Target: a CheW-like domain-containing protein from Entotheonella: MLLLPQRDVRTLESVLDIHTGHPPARGVGWLSYDHQEWPVYGMDAALNPVSDVPASQRICTLLILAEGYFGLLCSDITTVQGSAVEFRPLPPAMAKPNTPLSALALFRDRVGLVSTTMALAAHFHVNVATLTIT

Starting antibody Fv, numbered sequentially along each chain: VH: EVKLLESGGGLVKPGGSLKLSCTASGIDVQYTRTSWVRQIPEKRLEWVASINLIFNTYYPDSVAGRFTISRDNVRNILYLQMSSLRSEDTALYYCARGKYFQYWGQGTLVTVSS VL: DIVMTQAAFSNPVTLGTSASISCRSTKSLLSDHGIPYLYWYLQKPGQSPQLLIYQLSNLASGVPNRFSSSGSGTDFTLRISRVEAEDVGVYYCAQGYDYHITFGGGTKLEIK

This is the structural model for those sequences.
């Protein structure tokens, strides 16, 4: 289970709305939103990028970057109150160089993996679209 | 098996209001974009409303401000509240699943006439 | 807004021969990432519309491979290679780049 700040989420869309014809590198396809197309990515349980939309994943989470968005696939999404979460450092075995993870999150009887939008963008090598500045 | 069933159509006078329902089974409406599409008696198809997973709504100019799409995730029901109805709103109204309307209901007829 | 244009009727065809249905858009439907936002629907008599083809050339689930579609960014053709009696109905093209979907007026397929 992956935890991200709620403020990083622009919207949720269905994976049925993803266009897979010419996927980006490390991605599964594109999502049209706000008159532009945004790259969409997914991960397996080992956090490796996938090339196809997994059958178990039904939600595309559109995450906010400084000058755009990218999509992240998931199977389900819920909100957790920050006051109900205890953060722990990553175990040394998980603290690999360039890991997208920053911490563990403990809440109720569950353990989650904490990341950030920027760390995930680096993990997928998200290409920033060239914008015309005039 | 995905099934979509519309109800609530009928005869209404111009300026009146009507609320349509779409009961879904075989899918969970909270995890997909759902839409209303109408078919004018001359066989034209027109998209009229969509709602996404976080309740953002989208409308064409022809119905903006008069129609409101909503969703009950617990009961798995999609709604269309229509107000200030006009004769040009007379149509067969379908609910549809997904951005490209992968599944359609049977439609419910709305007639706006004096 | 993008206008989708179709002729109201196709030329009548003999069963077992091929048919073509044309559609034209006022703007290119090909995105910068090579995605064609063109869709085809079939409405058989007395039935709801059904998705036939998505993204220009992909067959929807359960659609026989005698249906195909091709085109440029603005000019599109649906082809039925061996017309059967069950293919009778009205064929709609549509565009759907974002959340605003627009349909063509529909083309009725006629059998001799």
């Amino acid at each position: 289970m992956l935890l991200l700040p709620q403020r990083d989420v622009r919207t949720l869309e269905s994976v049925l709305d993803i266009h897979t014809g010419h996927p980006p590198a490390r991605g599964v396809g594109w999502l049209s939103y706000d008159h532009q197309e945004w790259p969409v990515y997914g991960m397996d349980a080992a956090l490796n990028p996938v090339s196809d939309v997994p059958a178990s994943q039904r939600i595309c989470t559109l995450l906010i970057l400084a000058e755009g968005y990218f999509g992240l696939l998931c199977s389900d999404i819920t909100t957790v109150q920050g006051s109900a979460v205890e953060f722990r450092p990553l175990p040394p075995a998980m603290a690999k160089p360039n890991t997208p993870l920053s911490a563990l999150a403990l809440f109720r009887d569950r353990v989650g993996l904490v990341s950030t939008t920027m760390a995930l963008a680096a993990h997928f090598h998200v290409n920033v679209a060239t914008l015309t500045i005039t | 098996e995905v099934k979509l069933l519309e109800s609530g159509g009928g005869l209404v006078k111009p300026g009146g209001s009507l609320k349509l329902s779409c009961t879904a089974s075989g899918i969970d409406v909270q995890y997909t974009r759902t839409s209303w599409v109408r078919q004018i008696p001359e066989k034209r198809l027109e998209w009229v409303a969509s709602i996404n997973l976080i309740f953002n709504t989208y409308y064409p100019d022809s119905v903006a401000g008069r129609f409101t799409i909503s969703r009950d995730n617990v009961r798995n029901i999609l709604y269309l509240q229509m107000s200030s109805l006009r004769s040009e709103d007379t149509a067969l109204y379908y609910c549809a699943r997904g951005k490209y309307f992968q599944y359609w209901g049977q439609g419910t007829l709305v007639t706006v006439s004096s | 807004d993008i206008v989708m244009t179709q002729a109201a009727f196709s030329n009548p065809v003999t069963l077992g021969t091929s048919a073509s249905i044309s559609c034209r858009s006022t703007k290119s439907l090909l995105s910068d990432h090579g995605i064609p936002y063109l869709y085809w629907y079939l409405q058989k008599p007395g039935q709801s519309p059904q998705l036939l083809i998505y993204q220009l050339s992909n067959l929807a689930s359960g659609v026989p491979n005698r249906f195909s579609s091709s085109g440029s960014g603005t000019d599109f053709t649906l082809r039925i290679s061996r017309v059967e009696a069950e293919d009778v109905g009205v064929y709609y093209c549509a565009q759907g780049y974002d959340y605003h979907i627009t349909f063509g007026g529909g083309t009725k397929l006629e059998i001799k």

Every structure here is a computed model, and every statement about binding rests on computed interface scores, not laboratory measurements.

### Mutant 1: heavy Asn56→Asp / light Ile35→Leu

**Question.** Heavy Asn56, in CDR-H2, only grazes target Thr11. Light Ile35, in CDR-L1, packs against target His19 and Trp30. What do an acid at the first position and a reshaped aliphatic at the second do?

**Prediction.** Heavy Asn56→Asp / light Ile35→Leu is predicted to improve binding, and both substitutions enter the reference. Leu35 keeps His19 and Trp30 and adds target Gly21 and His22. Asp56 still makes only light contact, now with target Arg10 as well as Thr11. Light His33 gives up its packing on target Glu37. The wider nonpolar contact of Leu35 probably helps, though the pair was never separated.

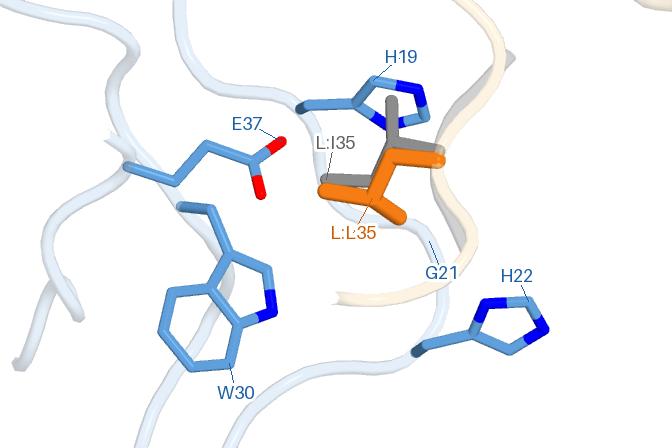
Light Ile35→Leu beside target His19, Gly21, His22, Trp30 and Glu37, with the old side chain in gray, the new one in orange and the target's residues in blue. Each close-up shows one of several predicted models, with close polar atoms joined by dashes; the text follows the consensus of the predictions, so the two can differ.

### Mutant 2: heavy Tyr58→Arg / light Asn58→Tyr

**Question.** Two residues numbered 58 change together. The heavy one, in CDR-H2, lightly touches target Tyr33; the light one, in CDR-L2, has no lasting contact with the target. Does either change matter?

**Prediction.** Heavy Tyr58→Arg / light Asn58→Tyr outperforms the reference in silico and replaces it. The direct contacts hardly account for this: heavy Arg58 still only brushes target Tyr33, and light Tyr58 just reaches target Gly21. The clearer gain is elsewhere, where the side chain of heavy Asn52 now hydrogen-bonds to the backbone of target Leu12. Which substitution is responsible remains open.

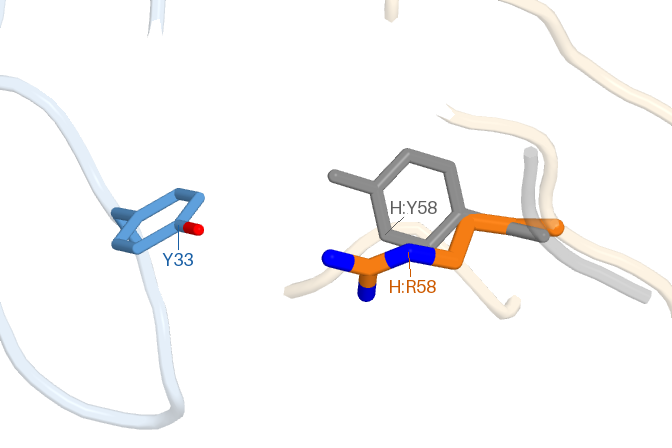
Heavy Tyr58→Arg beside target Tyr33.

### Mutant 3: light His33→Ala / light Ile101→Trp

**Question.** Light His33, in CDR-L1, packs on target Trp30 and hydrogen-bonds to target Glu37. Light Ile101, in CDR-L3, has no steady contact with the target. What follows if the first shrinks to alanine and the second grows to tryptophan?

**Prediction.** With light His33→Ala / light Ile101→Trp, predicted binding is far weaker, so the reference stands. Ala33 merely skims target His35 and Ile133, and Trp101 finds no steady partner. The pose also shifts: heavy Arg33 loses its salt bridge with target Glu13, although heavy Lys99 forms one there. Alanine is too small and nonpolar to replace what histidine did, which is a likely part of the loss.

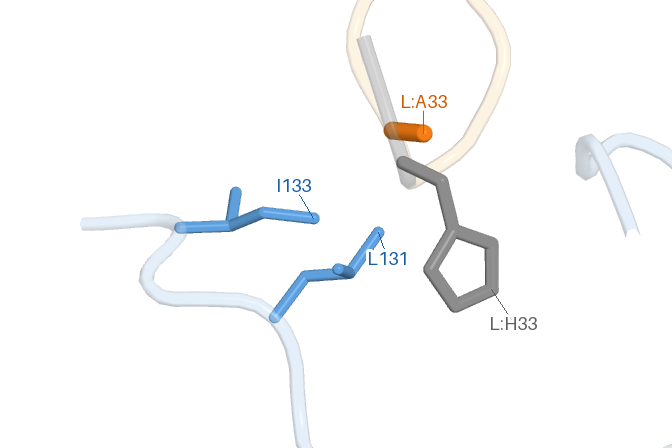
Light His33→Ala near target Leu131 and Ile133, with the old binder laid onto the new pose.

### Mutant 4: heavy Ile54→Thr / light His33→Asn

**Question.** Heavy Ile54, in CDR-H2, packs on target Thr11 and Leu12. Light His33 sits against target Trp30 and Glu37. Can smaller, polar side chains serve at both places?

**Prediction.** Heavy Ile54→Thr / light His33→Asn is predicted to impair binding and is not kept. Thr54 holds on to Leu12 but drops Thr11, while Asn33 only touches target His35 and Gln36. In the shifted pose heavy Asp28 gains a salt bridge with target Arg58, yet heavy Arg33 loses the one with Glu13. Less nonpolar surface at 54 and no aromatic ring at 33 plausibly contribute, in shares that cannot be told apart.

### Mutant 5: heavy Tyr31→Lys / light Asp98→Asn

**Question.** Heavy Tyr31, in CDR-H1, packs on target Arg58 and Ile59 and hydrogen-bonds to target Asp76. Light Asp98, in CDR-L3, packs on and hydrogen-bonds to target His35. How do a lysine and an asparagine fare instead?

**Prediction.** Heavy Tyr31→Lys / light Asp98→Asn underperforms the reference in silico, and neither change is carried forward. Asn98 retains the contacts with His35 and adds a hydrogen bond to target Ser32. Lys31 is left with a slight touch on target Ser14. The visible loss is therefore at heavy 31, where lysine lacks the aromatic ring that packed on the target.

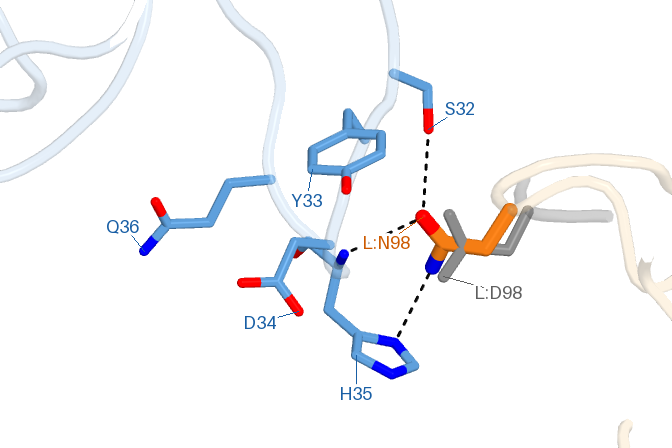
Light Asp98→Asn among target Ser32, Tyr33, Asp34, His35 and Gln36.

### Mutant 6: heavy Asn52→Gly / light Tyr37→Phe

**Question.** Heavy Asn52, in CDR-H2, hydrogen-bonds to target Thr11, Glu13 and the backbone of Leu12. Light Tyr37, in CDR-L1, packs on target His19, Ser32 and Glu37 and hydrogen-bonds to Glu37. What if one loses its side chain and the other its hydroxyl?

**Prediction.** Heavy Asn52→Gly / light Tyr37→Phe is expected to hurt binding, leaving the reference as it was. Gly52 has no steady contact with the target, and Phe37 keeps only its packing on Ser32. The pose shifts too, costing heavy Arg33 its salt bridge with Glu13. Both substitutions remove hydrogen-bonding groups from a polar stretch of the target, a reasonable but unseparated explanation.

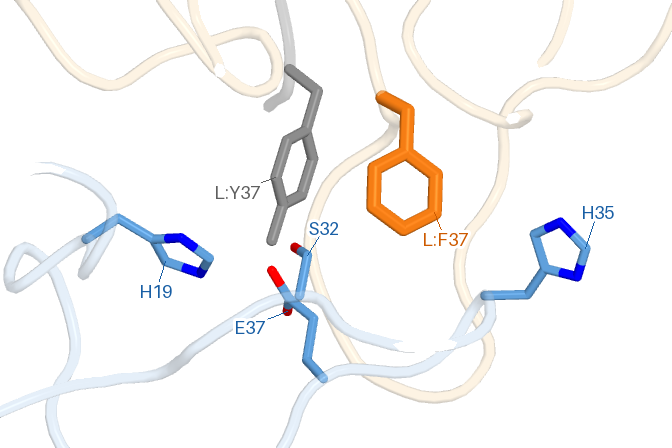
Light Tyr37→Phe beside target His19, Ser32, His35 and Glu37.

### Mutant 7: heavy Gly98→Thr / light Tyr97→Phe

**Question.** Heavy Gly98, in CDR-H3, barely meets target Asp17. Light Tyr97, in CDR-L3, packs on target His35 and Glu37, and its backbone hydrogen-bonds to Ser32. What do an added side chain and a lost hydroxyl do here?

**Prediction.** Heavy Gly98→Thr / light Tyr97→Phe is predicted to bind more tightly, and both substitutions join the reference. Phe97 packs on target Ser32, His35, Gln36 and Glu37, though its backbone bond goes. Thr98 has no steady contact itself, but CDR-H3 rearranges: heavy Arg97 forms a salt bridge with Asp17 and heavy Phe101 packs on target Leu16, while heavy Lys99 leaves Asp17. Heavy Asp56 also hydrogen-bonds to target Tyr33. The broader aromatic packing may help; the credit stays shared.

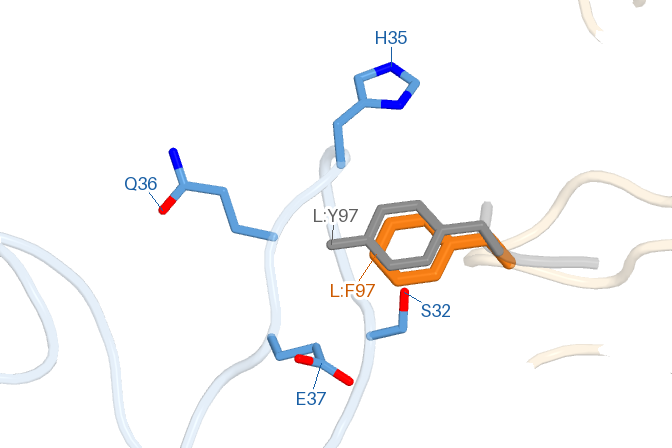
Light Tyr97→Phe beside target Ser32, His35, Gln36 and Glu37.

### Mutant 8: light His33→Trp / light Gly34→Thr

**Question.** These neighbors share CDR-L1. His33 contacts target Trp30 and Glu37, and Gly34 lightly touches target His22. Is there use for more bulk at both?

**Prediction.** With light His33→Trp / light Gly34→Thr, predicted binding is weaker, and the reference is unchanged. The local contacts do not make this obvious. Trp33 still packs on Trp30 and Glu37 but lacks the hydrogen bond, while Thr34 packs on His19 and Trp30 and hydrogen-bonds to Glu37. Against that, light Leu35 leaves His19, light Ser31 no longer packs on Glu37, and heavy Asp56 loses its bond to Tyr33. Crowding in the loop is possible, not shown.

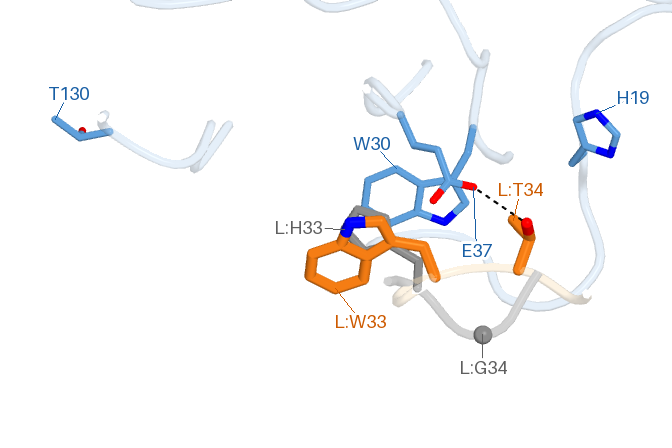
Light His33→Trp / light Gly34→Thr beside target His19, Trp30, Glu37 and Thr130.

### Mutant 9: heavy Tyr31→Trp / light His33→Phe

**Question.** Both positions now exchange one ring for another. Heavy Tyr31 packs on target Arg58 and Ile59; light His33 packs on Trp30 and hydrogen-bonds to Glu37. Is an aromatic ring enough?

**Prediction.** Heavy Tyr31→Trp / light His33→Phe is predicted to bind more weakly than the reference, which remains in place. Trp31 keeps both of its packing partners. Phe33 packs on Trp30 and Glu37 but loses the hydrogen bond, as phenylalanine has no polar side-chain group to make one. That missing polarity may matter, as may the loss of heavy Asp56's bond to Tyr33.

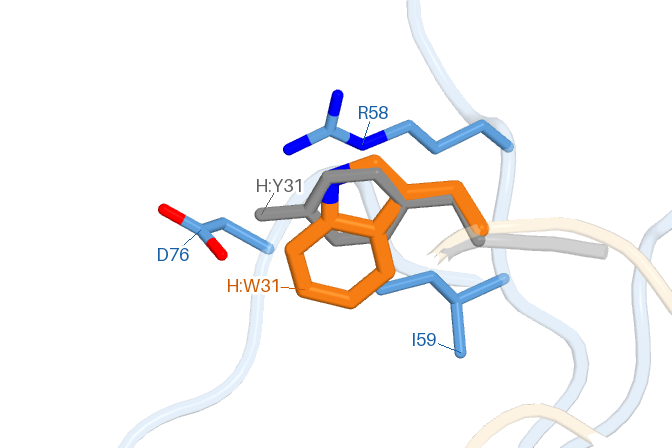
Heavy Tyr31→Trp beside target Arg58, Ile59 and Asp76.

### Mutant 10: light Ser31→Arg / light Leu35→Pro

**Question.** Light Ser31, in CDR-L1, packs on and hydrogen-bonds to target Glu37. Light Leu35 covers target His19, Gly21, His22 and Trp30. What do a positive charge and a proline change?

**Prediction.** Light Ser31→Arg / light Leu35→Pro is expected to hurt binding and is set aside. Arg31 does form a salt bridge with Glu37, as opposite charges allow. Pro35, however, packs only on His22, light His33 loses its hydrogen bond to Glu37, and the backbone of light Pro36 releases His19. The lost nonpolar contact at 35 probably outweighs the new charge pair.

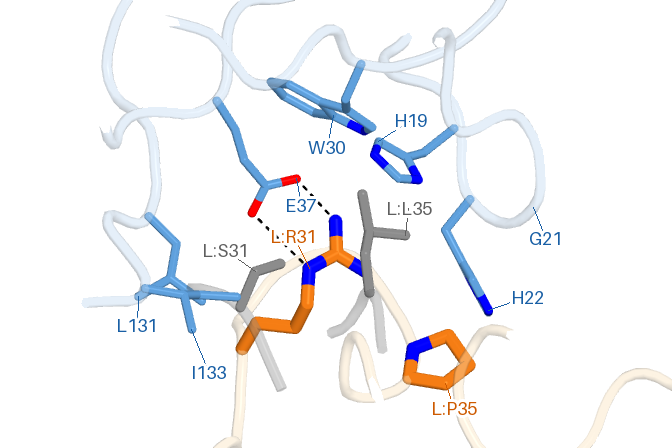
Light Leu35→Pro / light Ser31→Arg among target His19, Gly21, His22, Trp30, Glu37, Leu131 and Ile133.

### Mutant 11: light Leu35→Ser / light Tyr99→Gly

**Question.** Light Leu35 is the broad nonpolar contact of CDR-L1, and light Tyr99, in CDR-L3, just touches target His35. What happens when both become small?

**Prediction.** Light Leu35→Ser / light Tyr99→Gly underperforms in silico, so the reference keeps Leu35 and Tyr99. Ser35 loses all four packing partners and offers a backbone hydrogen bond to His19 instead. Gly99 has no steady contact. Elsewhere, heavy Phe101 comes off Leu16, though heavy Tyr31 gains a hydrogen bond to Arg58. A small polar serine cannot replace leucine's packing, the likeliest reason visible here.

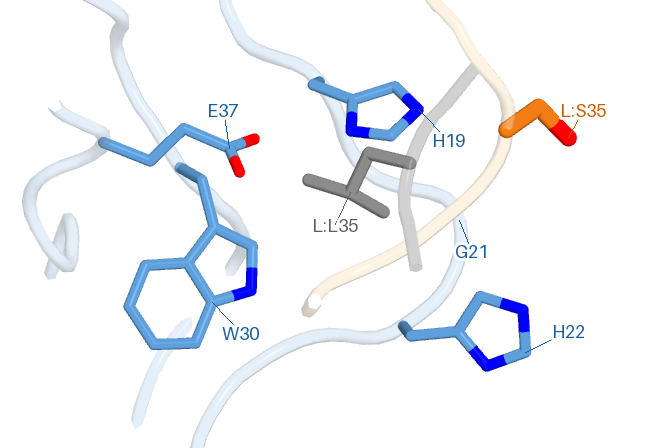
Light Leu35→Ser beside target His19, Gly21, His22, Trp30 and Glu37.

### Mutant 12: light Tyr37→Leu / light Gln55→Ser

**Question.** Light Tyr37 and light Gln55, the latter in CDR-L2, both contact target His19. Gln55 packs on it and hydrogen-bonds to it. Can leucine and serine take over?

**Prediction.** Light Tyr37→Leu / light Gln55→Ser is predicted to impair binding, and the reference holds. Leu37 packs only on Glu37, without a hydrogen bond, and Ser55 barely reaches His19. Light Leu35 also loses its packing on Gly21 and Trp30. Leucine lacks tyrosine's polar group and serine is shorter than glutamine, so poorer contact around His19 is a fair inference.

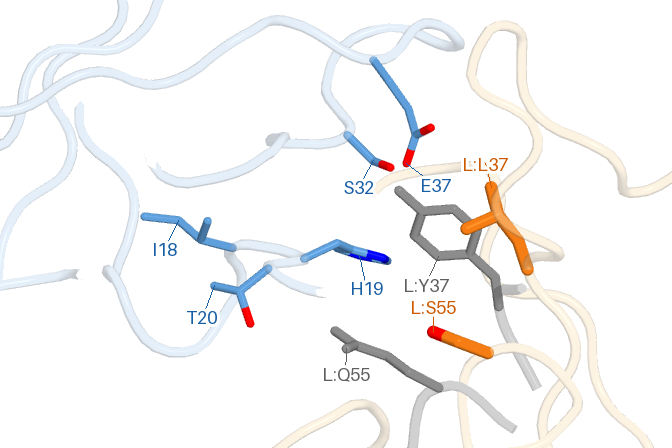
Light Tyr37→Leu / light Gln55→Ser beside target Ile18, His19, Thr20, Ser32 and Glu37.

### Mutant 13: heavy Asn52→Ile / light Leu35→Pro

**Question.** Heavy Asn52 hydrogen-bonds to target Thr11, Glu13 and the Leu12 backbone, and light Leu35 packs around His19 and Trp30. What if the first turns nonpolar and the second becomes proline?

**Prediction.** For heavy Asn52→Ile / light Leu35→Pro, predicted binding is far weaker, and neither is retained. The model gives no dependable placement for this mutant, so its new contacts cannot be read. Isoleucine cannot form asparagine's side-chain hydrogen bonds, which may contribute, but proline's share is unknown.

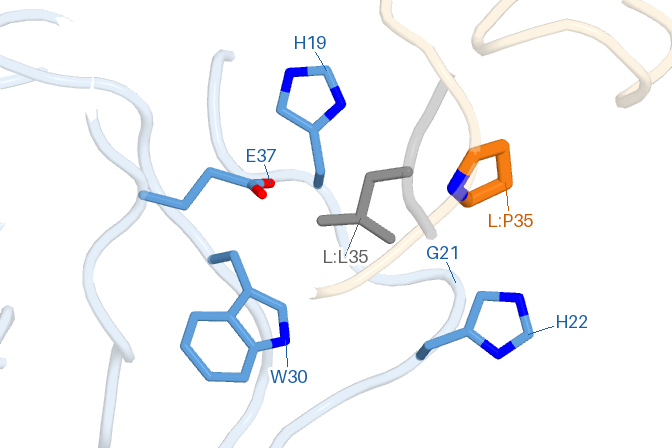
Light Leu35→Pro beside target His19, Gly21, His22, Trp30 and Glu37.

### Mutant 14: heavy Ile54→Asn / light His33→Lys

**Question.** Heavy Ile54 packs on target Thr11 and Leu12; light His33 contacts Trp30 and Glu37. Would an amide and a positive charge do as well?

**Prediction.** Heavy Ile54→Asn / light His33→Lys is predicted to bind much more weakly than the reference, which survives. Asn54 keeps Leu12 but not Thr11. Lys33 packs on Glu37 but leaves Trp30, and no salt bridge appears despite the opposite charges. Heavy Phe101 also loses Leu16. Reduced nonpolar and aromatic contact fits the result, without dividing the blame.

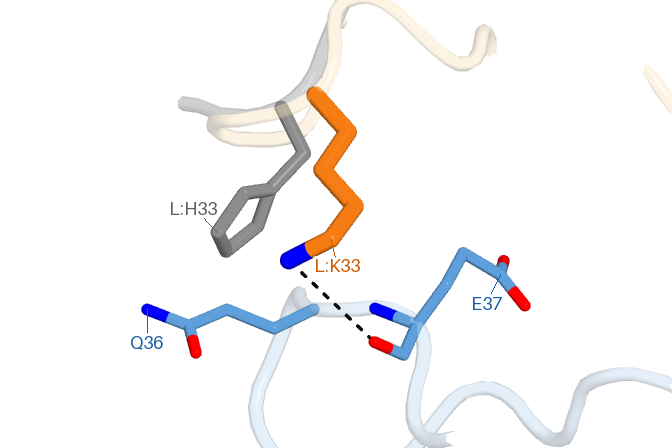
Light His33→Lys near target Gln36 and Glu37, with the old binder laid onto the new pose.

### Mutant 15: heavy Arg33→Tyr / light Gly34→Pro

**Question.** Heavy Arg33, in CDR-H1, forms a salt bridge with target Glu13. Light Gly34 lightly touches target His22. What do a neutral ring and a rigid residue do in their places?

**Prediction.** Heavy Arg33→Tyr / light Gly34→Pro is expected to hurt binding severely, and the reference is untouched. No trustworthy pose emerges, so what Tyr33 and Pro34 contact is unknown. Tyrosine carries no positive charge to pair with Glu13, a probable factor; the effect of proline cannot be isolated.

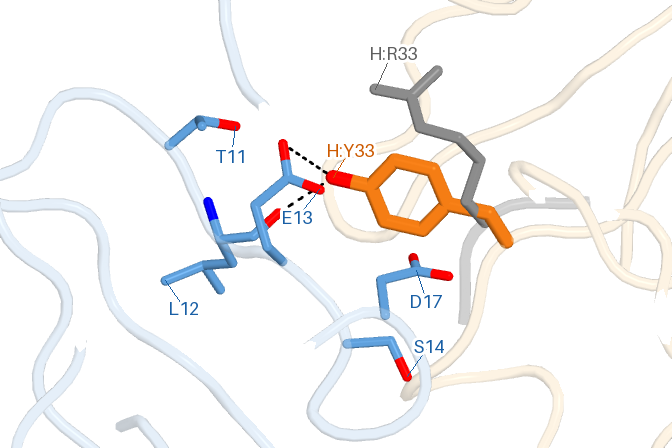
Heavy Arg33→Tyr beside target Thr11, Leu12, Glu13, Ser14 and Asp17.

### Mutant 16: heavy Leu53→Phe / light Asp98→Val

**Question.** Heavy Leu53, in CDR-H2, packs on target Leu12, Glu13 and Ile59. Light Asp98 hydrogen-bonds through its side chain to the backbones of target Asp34 and His35. How do a larger ring and a nonpolar branch compare?

**Prediction.** Heavy Leu53→Phe / light Asp98→Val is predicted to weaken binding, and both are dropped. Phe53 keeps all of Leu53's partners and adds Ser14. Val98 packs on Glu13 and Tyr33 but cannot make aspartate's side-chain hydrogen bonds, a likely cost. The binder adopts a different pose, however, so a residue-by-residue comparison is only a rough guide.

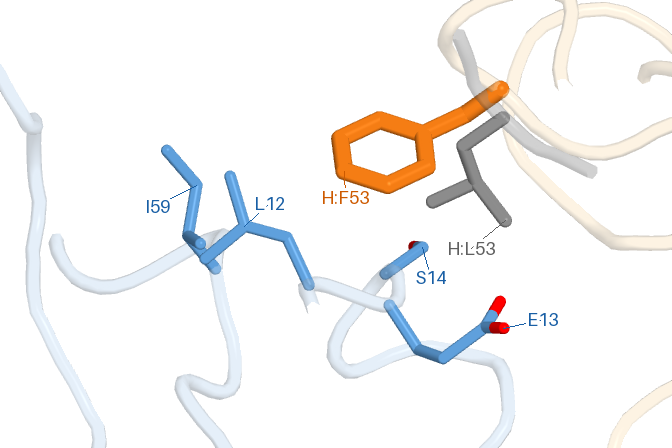
Heavy Leu53→Phe near target Leu12, Glu13, Ser14 and Ile59, with the old binder laid onto the new pose.

### Mutant 17: heavy Arg33→Ser / light Phe97→Tyr

**Question.** Heavy Arg33 pairs with target Glu13, while light Phe97 packs on Ser32, His35, Gln36 and Glu37. What follows from a short neutral side chain at one and a restored hydroxyl at the other?

**Prediction.** Heavy Arg33→Ser / light Phe97→Tyr falls far below the reference in predicted binding. Ser33 only touches Glu13, and Tyr97 packs on His35 alone. Heavy Asn52 loses its bond to the Leu12 backbone, and heavy Phe101 leaves Leu16. Losing the positive charge opposite Glu13 is a sound partial explanation, with the change at 97 possibly adding to it.

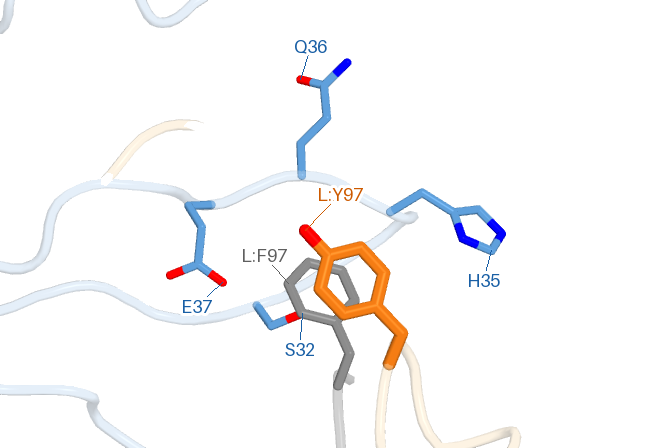
Light Phe97→Tyr beside target Ser32, His35, Gln36 and Glu37.

### What this target wants from a binder

The best design overall is mutant 7, predicted to bind far more tightly than the starting antibody. It carries heavy Asn56→Asp, Tyr58→Arg and Gly98→Thr, and light Ile35→Leu, Asn58→Tyr and Tyr97→Phe: VH: EVKLLESGGGLVKPGGSLKLSCTASGIDVQYTRTSWVRQIPEKRLEWVASINLIFDTRYPDSVAGRFTISRDNVRNILYLQMSSLRSEDTALYYCARTKYFQYWGQGTLVTVSS VL: DIVMTQAAFSNPVTLGTSASISCRSTKSLLSDHGLPYLYWYLQKPGQSPQLLIYQLSYLASGVPNRFSSSGSGTDFTLRISRVEAEDVGVYYCAQGFDYHITFGGGTKLEIK

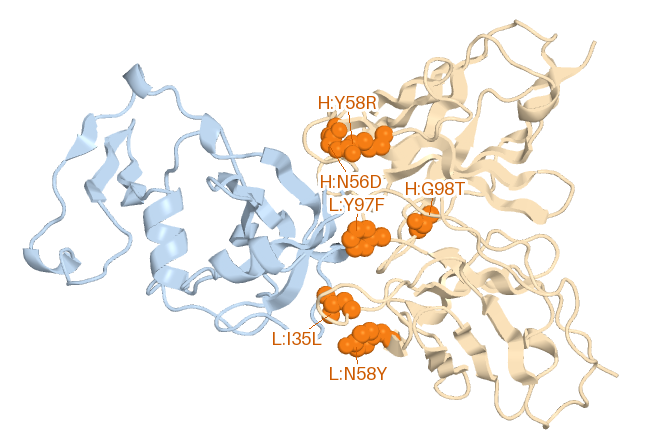
The whole final complex, with the target in pale blue, the binder in pale orange and the side chains that differ from the start as orange spheres.

On the heavy chain, the predictions favor a positive charge at 33 facing target Glu13; tyrosine and serine there both accompany large losses. They favor asparagine at 52, which hydrogen-bonds along target Thr11 to Glu13, and nonpolar side chains at 53 and 54 against Leu12. Tyrosine at 31 does better than lysine or tryptophan, though tryptophan keeps the packing, so a ring alone may not suffice.

On the light chain, position 35 favors leucine, which covers target His19, Gly21, His22 and Trp30; proline and serine give up most or all of that. Position 33 favors histidine, which combines packing on Trp30 with a hydrogen bond to Glu37. Five replacements there all come out worse, each alongside another change. Tyr37 and Gln55 suit the polar surface around His19 and Glu37, Phe97 packs well near His35, and Asp98 supplies hydrogen bonds to the target's backbone.

What to avoid, then, is losing the charge at heavy 33, stripping polar groups from heavy 52 or light 37, shrinking light 35, or putting proline in CDR-L1 at 34 or 35. Since every mutant changes two residues at once, these are leanings, not isolated effects. The gains linked to heavy 56, 58 and 98 and light 58 are the least explained, because their own contacts are slight or appear only later.